Editing a minibinder against an archaeal tail terminator

Target, the tail terminator from Archaea (possibly one domain of it): MEKEPIIIVQELLRSNLYDYNTSRTSSWIYPDFPKVNLGNESYPRVSVTDYDEPAKKMSVGTSNEMQSVNIDINVWIKSGLIYERDDEQFEGAKLRDAIAREIVDVLRTMQDVMAVSGLHNYERIGMKSINSEVPEGILRKQITVRFQRPVIRA

Starting binder: MARRYFKFLRQLVKELLEFIERNPNLNRSSFERFTKRFFERHRSDVGISESEESEIIDRLWRILVFVYGLSDS

Modelled complex:
């Protein structure tokens, strides 16, 4: 059974990423950008979005068409909210970077699981803190990862 | 987060996927037995608690159920 790339990544993160907001029971990882002015209880939050590059030429001497799938994973933090994990406090940039690092570690650790679902050749191609175009009091870090998958014809 | 911890988990995942190839009737019980034996072999290397082991088992099982389309009951 084929699954959409963002759903595979979303479910892998939902299953394996630690949620610093221990008071909630709902997921904090969603396929869309969070709305501006989310309530405090919605943070921290992770968004998973994808975009496909146009079908690329096959590599010389290799198999048929492979499609690059790029996935942007954004960590959204509301400044001033303090969370605890193992008797340590996390807030602001420290929290943002801790979550981003764990995302990178989870994906690297589970890359062979993603390959079972057809997402091959995992690569982290970017990580950056985004300080513009975010609401006041919100910190954002974007991680971009890339996979290759066979073009699906049926 | 210690890099030995993630290298340890990646090795677990590698061996687990090899185990699944040999075990066509994977279920929660056989998965749990395999994973606990893996923890026993490597417990001194990483220093994870029994509660952390249990959490890892639950997290891995959830993604395996999703990826392989297993019954969750």
């Amino acid at each position: 059974m084929e699954k959409e790339p963002i759903i595979i990544v979303q479910e892998l993160l939902r299953s394996n990423l630690y949620d610093y907001n221990t008071s909630r029971t709902s997921s904090w990882i969603y396929p869309d950008f969070p709305k501006v002015n989310l309530g405090n209880e919605s943070y921290p939050r992770v968004s998973v979005t994808d975009y496909d590059e146009p079908a690329k030429k096959m590599s010389v001497g290799t198999s048929n068409e492979m499609q690059s799938v790029n996935i942007d994973i954004n960590v959204w933090i509301k400044s001033g909210l303090i969370y605890e994990r193992d008797d340590e406090q996390f807030e602001g940039a420290k929290l943002r970077d801790a979550i981003a690092r764990e995302i990178v570690d989870v994906l690297r650790t589970m890359q062979d699981v993603m390959a079972v679902s057809g997402l091959h050749n995992y690569e982290r191609i970017g990580m950056k803190s985004i300080n513009s175009e975010v609401p006041e009091g919100i910190l954002r870090k974007q991680i971009t990862v890339r996979f290759q998958r066979p073009v699906i014809r049926a | 987060m210690a890099r030995r911890y993630f290298k340890f988990l990646r090795q677990l995942v590698k061996e687990l996927l090899e185990f699944i190839e040999r075990n066509p009737n994977l279920n929660r019980s056989s998965f749990e037995r395999f994973t606990k034996r893996f923890f026993e072999r490597h417990r001194s290397d990483v220093g994870i608690s029994e509660s952390e082991e249990s959490e890892i088992i639950d997290r891995l099982w959830r993604i395996l159920v999703f990826v392989y389309g297993l019954s969750d009951s």

The structures and outcomes described here are computed predictions that no measurement has verified.

1. Imagine a binder that differs from the starting sequence only by phenylalanine in place of Tyr68. How would its affinity compare? Prediction: Far lower. Tyr68, on binder helix 3, rests against target Val116, and without its hydroxyl no reliable bound arrangement emerges. That contact does not explain so large a loss. The starting binder remains the parent sequence.

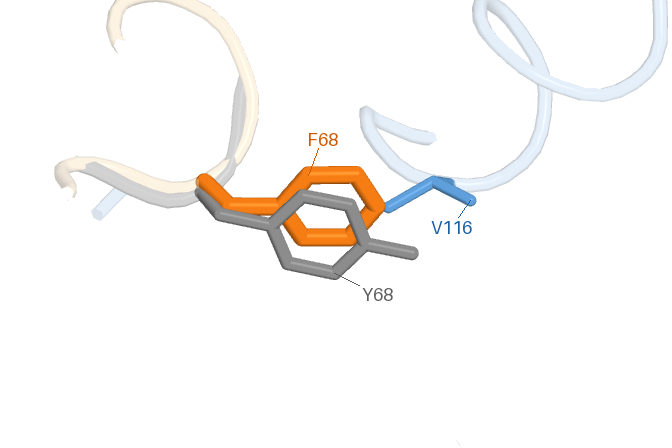
Phenylalanine (new side chain, orange) in place of Tyr68 (old, gray), overlaid on the parent's pose beside target Val116 (blue). Here and below, any dashes link polar atoms that lie close in one sampled model; only those that persist from model to model count as bonds in the text.

2. Do glutamate in place of Arg3, tyrosine in place of Phe6, tryptophan in place of Leu17 and glycine in place of Arg59 together disrupt association? Prediction: Yes, severely. In the parent sequence, Arg3 lies near the target's like-charged Arg108, Phe6 meets target Asp105, Leu17 meets target Asp112 and Val116, and Arg59 meets target Ser15 and Asn16. The variant cannot be placed with confidence. Tryptophan may crowd the interface and glycine may loosen helix 3, but no edit can be blamed individually.

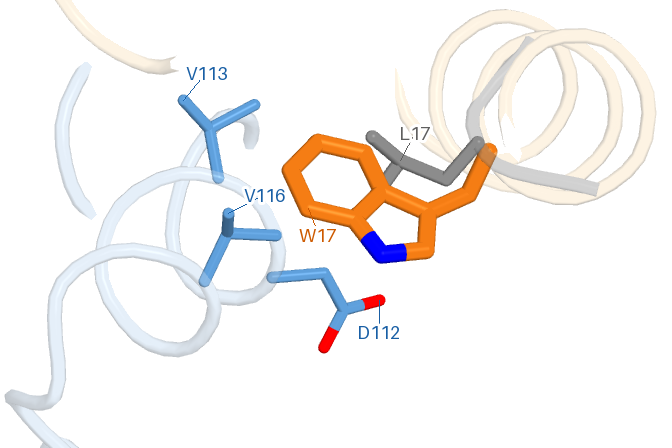
Tryptophan in place of Leu17, overlaid on the parent's pose, with target Asp112, Val113 and Val116.

3. True or false: with tyrosine in place of Phe66, the binder no longer binds as well as the parent sequence. Prediction: True, it is expected to bind less well. Phe66, on helix 3, lies against target Lys3, Ile7, Ile8 and Glu11, with a backbone hydrogen bond to Lys3. With tyrosine the placement becomes uncertain, perhaps because this partly nonpolar patch accommodates a hydroxyl poorly.

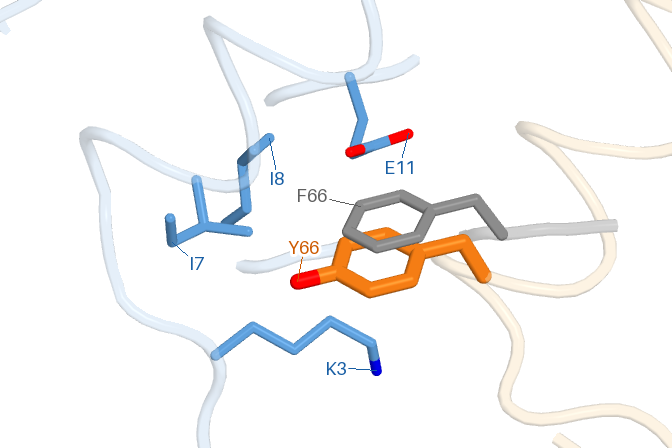
Tyrosine in place of Phe66, with target Lys3, Ile7, Ile8 and Glu11.

4. With threonine in place of Ile63, would binding suffer? Prediction: No, modelled binding improves. Isoleucine at this helix 3 position touches target Glu11 and Leu12, whereas threonine hydrogen-bonds to target Asn16, a directional contact that probably helps seat the helix. Binder Phe6 also shifts from target Asp105 to Arg108. The edit joins the parent sequence.

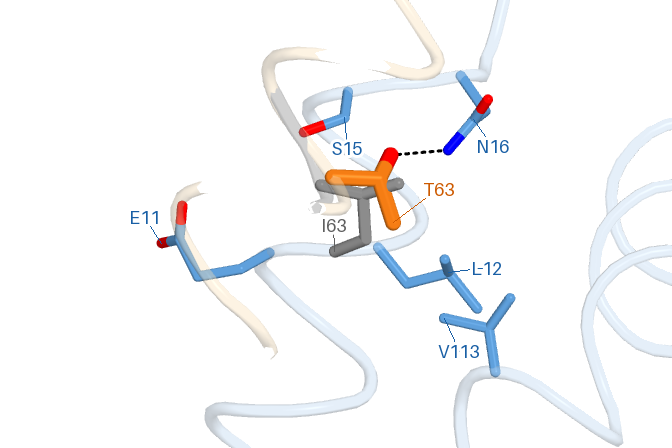
Threonine in place of Ile63, with target Glu11, Leu12, Ser15 and Asn16.

5. Evaluate the combined effect on affinity of glutamine in place of Arg59, lysine in place of Arg62, tyrosine in place of Phe66 and tryptophan in place of Tyr68. Prediction: Computed affinity falls sharply. In the parent sequence, Arg59 and Arg62 hydrogen-bond to the target backbone at Asn16 and Arg14 respectively, while the two rings cover the target's Ile7 patch and Val116. No dependable complex emerges after these helix 3 edits. Tyr66 was unfavorable alone and may contribute here.

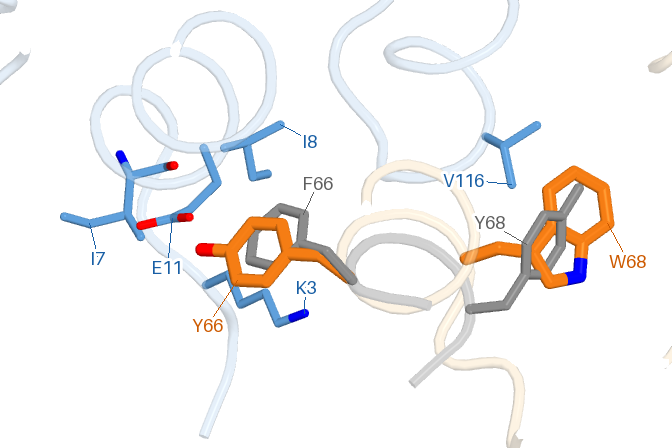
Tyrosine in place of Phe66 and tryptophan in place of Tyr68, with target Lys3, Ile7, Ile8, Glu11 and Val116.

6. Imagine the parent sequence with valine in place of Leu26. How would its affinity compare? Prediction: Roughly unchanged. Neither side chain at this loop position makes lasting contact with the target, which likely explains the indifference. The edit is not kept.

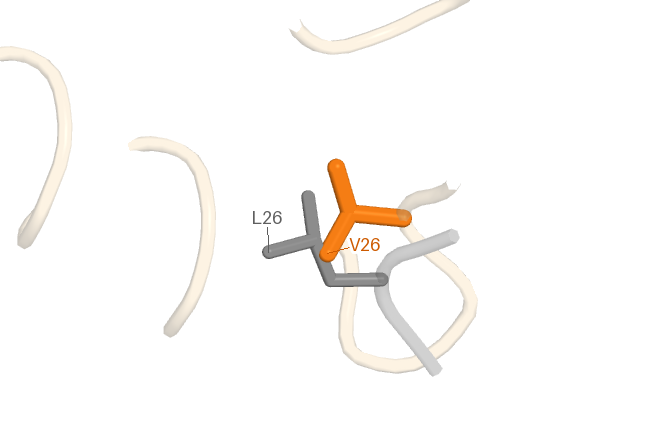
Valine in place of Leu26, with no target residue near enough to draw.

7. Does phenylalanine in place of Leu17 disrupt association? Prediction: Yes, severely. Leu17, on helix 1, nestles against target Asp112 and Val113, and the variant has no well-defined position on the target. A broad, rigid ring may not fit the space that branched leucine occupies.

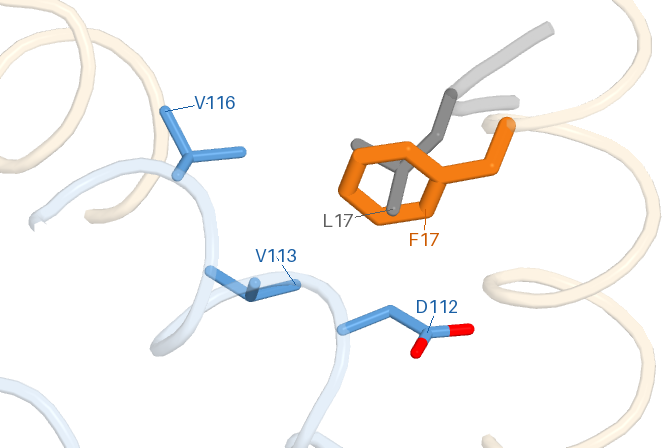
Phenylalanine in place of Leu17, with target Asp112, Val113 and Val116.

8. True or false: with isoleucine in place of Val13, the binder no longer binds as well. Prediction: False; it is expected to bind better. Val13, on helix 1, touches target Met110. Isoleucine keeps that contact and also reaches target Thr109, so its extra carbon plausibly fills spare room. The edit is carried forward.

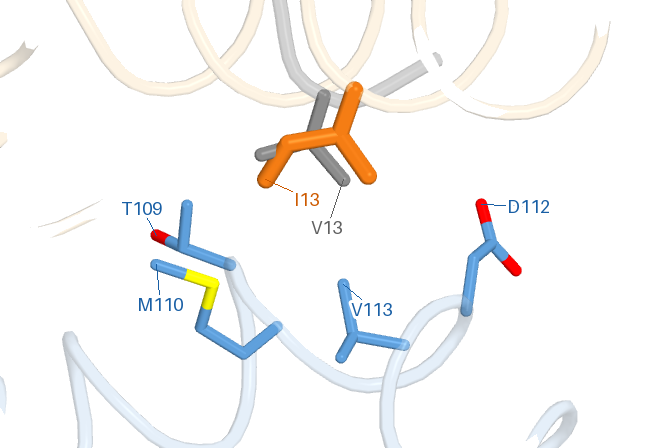
Isoleucine in place of Val13, with target Thr109, Met110, Asp112 and Val113.

9. With tyrosine in place of Arg10, would binding suffer? Prediction: Yes, modelled binding weakens. From helix 1, Arg10 lies along target Thr109 and Gln111 and forms a salt bridge with target Asp112. Neutral tyrosine retains only the Thr109 contact. Losing the charge pair is a likely cause, although contacts also shift elsewhere, with binder Phe6 returning from target Arg108 to Asp105.

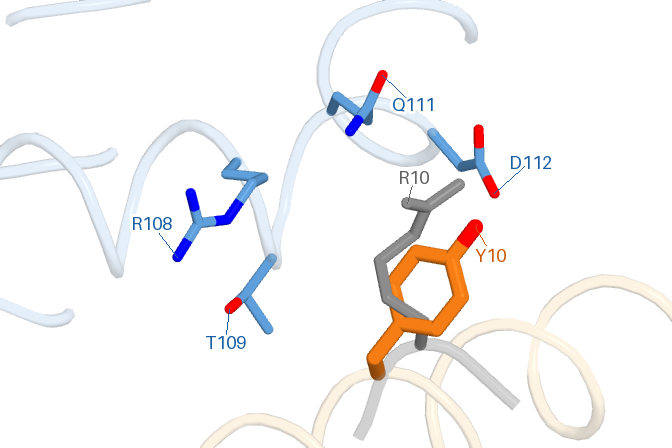
Tyrosine in place of Arg10, with target Arg108, Thr109, Gln111 and Asp112.

10. Evaluate the effect on affinity of lysine in place of Phe6. Prediction: Computed affinity decreases. Phe6, on helix 1, leans on target Arg108 and Thr109. Lysine gains a salt bridge to target Asp105 but brings its positive charge close to Arg108, and the repulsion may outweigh that gain.

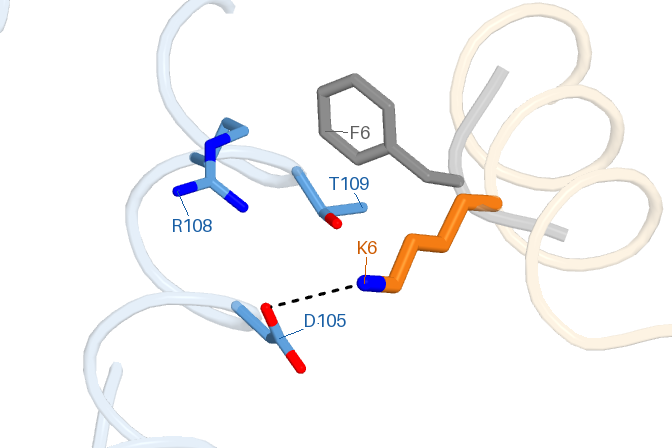
Lysine in place of Phe6, with target Asp105, Arg108 and Thr109.

11. Imagine the parent sequence with asparagine in place of Leu17. How would its affinity compare? Prediction: Far lower. Leucine here contacts target Asp112 and Val116, while asparagine leaves the docking unresolved. A polar amide is probably a poor partner for valine. Together with trial 7, this suggests that both shape and nonpolar character matter.

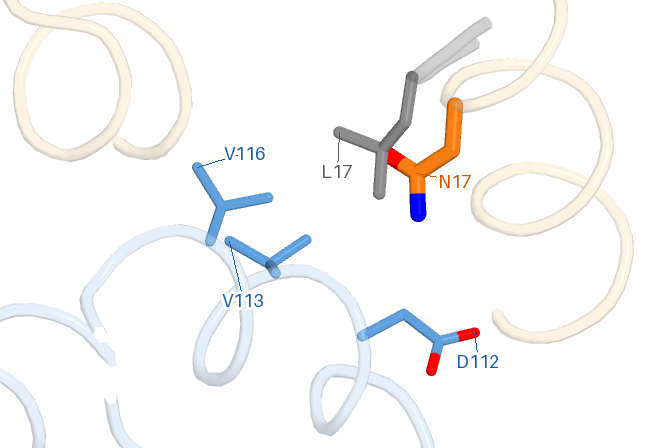
Asparagine in place of Leu17, with target Asp112, Val113 and Val116.

12. Does threonine in place of Val67 disrupt association? Prediction: No, modelled association is promoted. At this helix 3 position, both residues sit against target Val113 and Val116. Threonine preserves valine's branched shape while exchanging a methyl for a hydroxyl, but the unchanged contacts do not explain the gain. The edit joins the parent sequence.

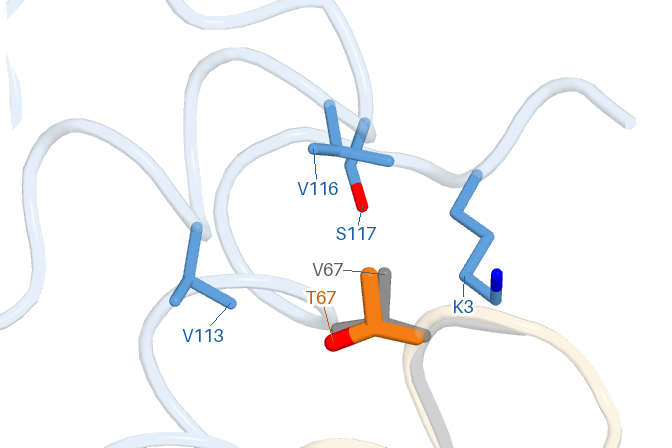
Threonine in place of Val67, with target Lys3, Val113, Val116 and Ser117.

13. True or false: with alanine in place of Glu18, the binder no longer binds as well. Prediction: False; it is expected to bind about as well. Neither residue at this helix 1 position steadily engages the target, so the charge appears dispensable. The parent sequence keeps Glu18.

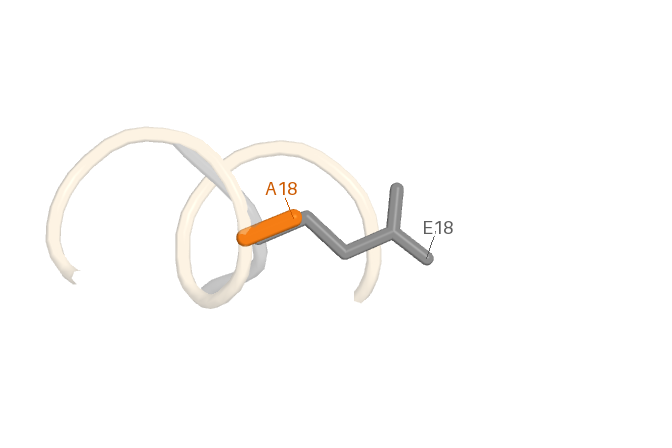
Alanine in place of Glu18, with no target residue near enough to draw.

14. With serine in place of Phe6, would binding suffer? Prediction: No, modelled binding holds about steady. The ring rests on target Arg108, whereas serine only grazes Arg108 and Thr109. The ring therefore seems optional, which supports charge as the trouble with lysine in trial 10. Phe6 stays.

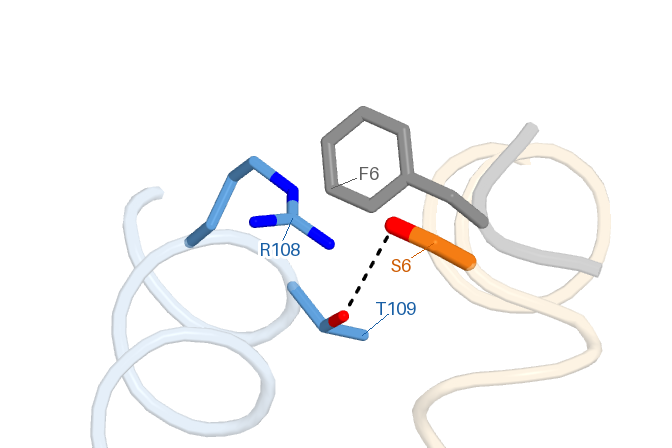
Serine in place of Phe6, with target Arg108 and Thr109.

15. Evaluate the combined effect on affinity of asparagine in place of Phe6, lysine in place of Arg10, methionine in place of Leu17 and tyrosine in place of Thr67. Prediction: Computed affinity drops steeply. In the parent sequence, Phe6 meets target Arg108, Arg10 pairs with target Asp112, and Leu17 and Thr67 both touch target Val116. The variant yields no trustworthy complex. Tyrosine may be too large for position 67, though the edits' effects cannot be separated.

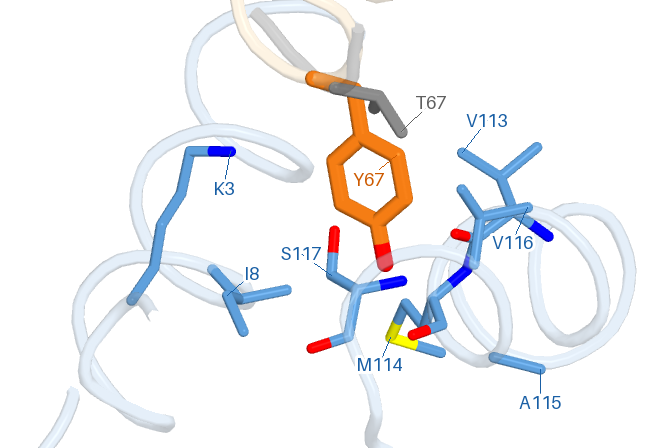
Tyrosine in place of Thr67, overlaid on the parent's pose, with target Lys3, Ile8 and Val113 through Ser117.

16. Imagine the parent sequence with methionine in place of Tyr5, lysine in place of both Arg59 and Arg62, and phenylalanine in place of Tyr68. How would its affinity compare? Prediction: Higher, and all four edits are kept. Position 5, on helix 1, has no persistent target contact before or after. Lys59 preserves arginine's hydrogen bond to the backbone of target Asn16, while shedding both a salt bridge with target Glu102 and a close approach to the target's positive Arg85. Lys62 loses arginine's hydrogen bond to the backbone of target Ser15 and merely brushes that residue. Phe68 still meets target Val116. Relief of repulsion may help, but no edit is isolated. Phe68 fared badly in trial 1, so its effect apparently depends on the surrounding sequence.

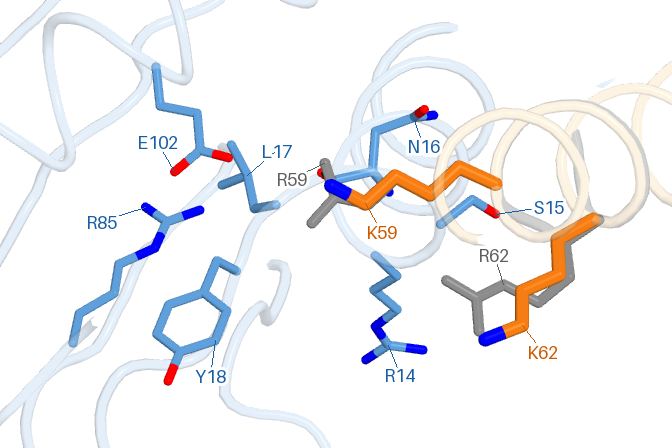
Lysine in place of Arg59 and Arg62, with target Arg14, Ser15, Asn16, Arg85 and Glu102.

The best design overall comes from trial 16 and is predicted to be far better than the start. It carries Met5, Ile13, Lys59, Lys62, Thr63, Thr67 and Phe68.

Final binder: MARRMFKFLRQLIKELLEFIERNPNLNRSSFERFTKRFFERHRSDVGISESEESEIIDKLWKTLVFTFGLSDS

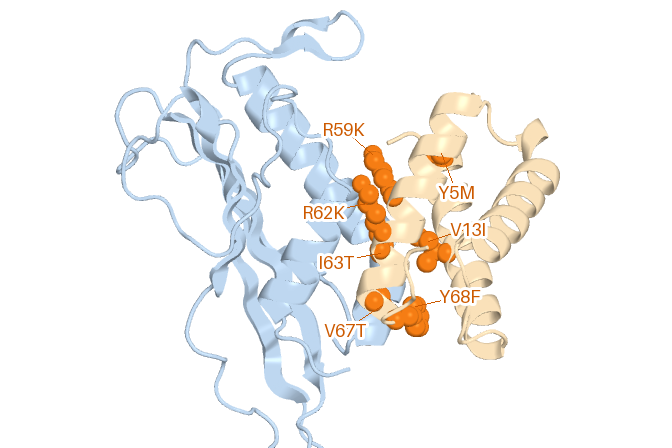
The final complex, with the target pale blue, the binder pale orange and side chains that differ from the start as orange spheres.

The predictions favor a binder that engages this target through helices 1 and 3. On helix 1, they favor arginine at 10 to pair with target Asp112, isoleucine at 13 against target Thr109 and Met110, and leucine at 17 against target Asp112 and Val116. On helix 3, they favor threonine at 63 to hydrogen-bond with target Asn16, phenylalanine at 66 beside target Lys3 and Glu11, and compact threonine at 67 against target Val113 and Val116. The best design also has a hydrogen-bond donor at 59, an untested leucine at 60 on target Met110, and a ring at 68 whose preferred form seems to depend on context. The predictions argue against lysine at binder position 6 near target Arg108, tyrosine at 10 or 66, and an aromatic ring or polar amide at 17.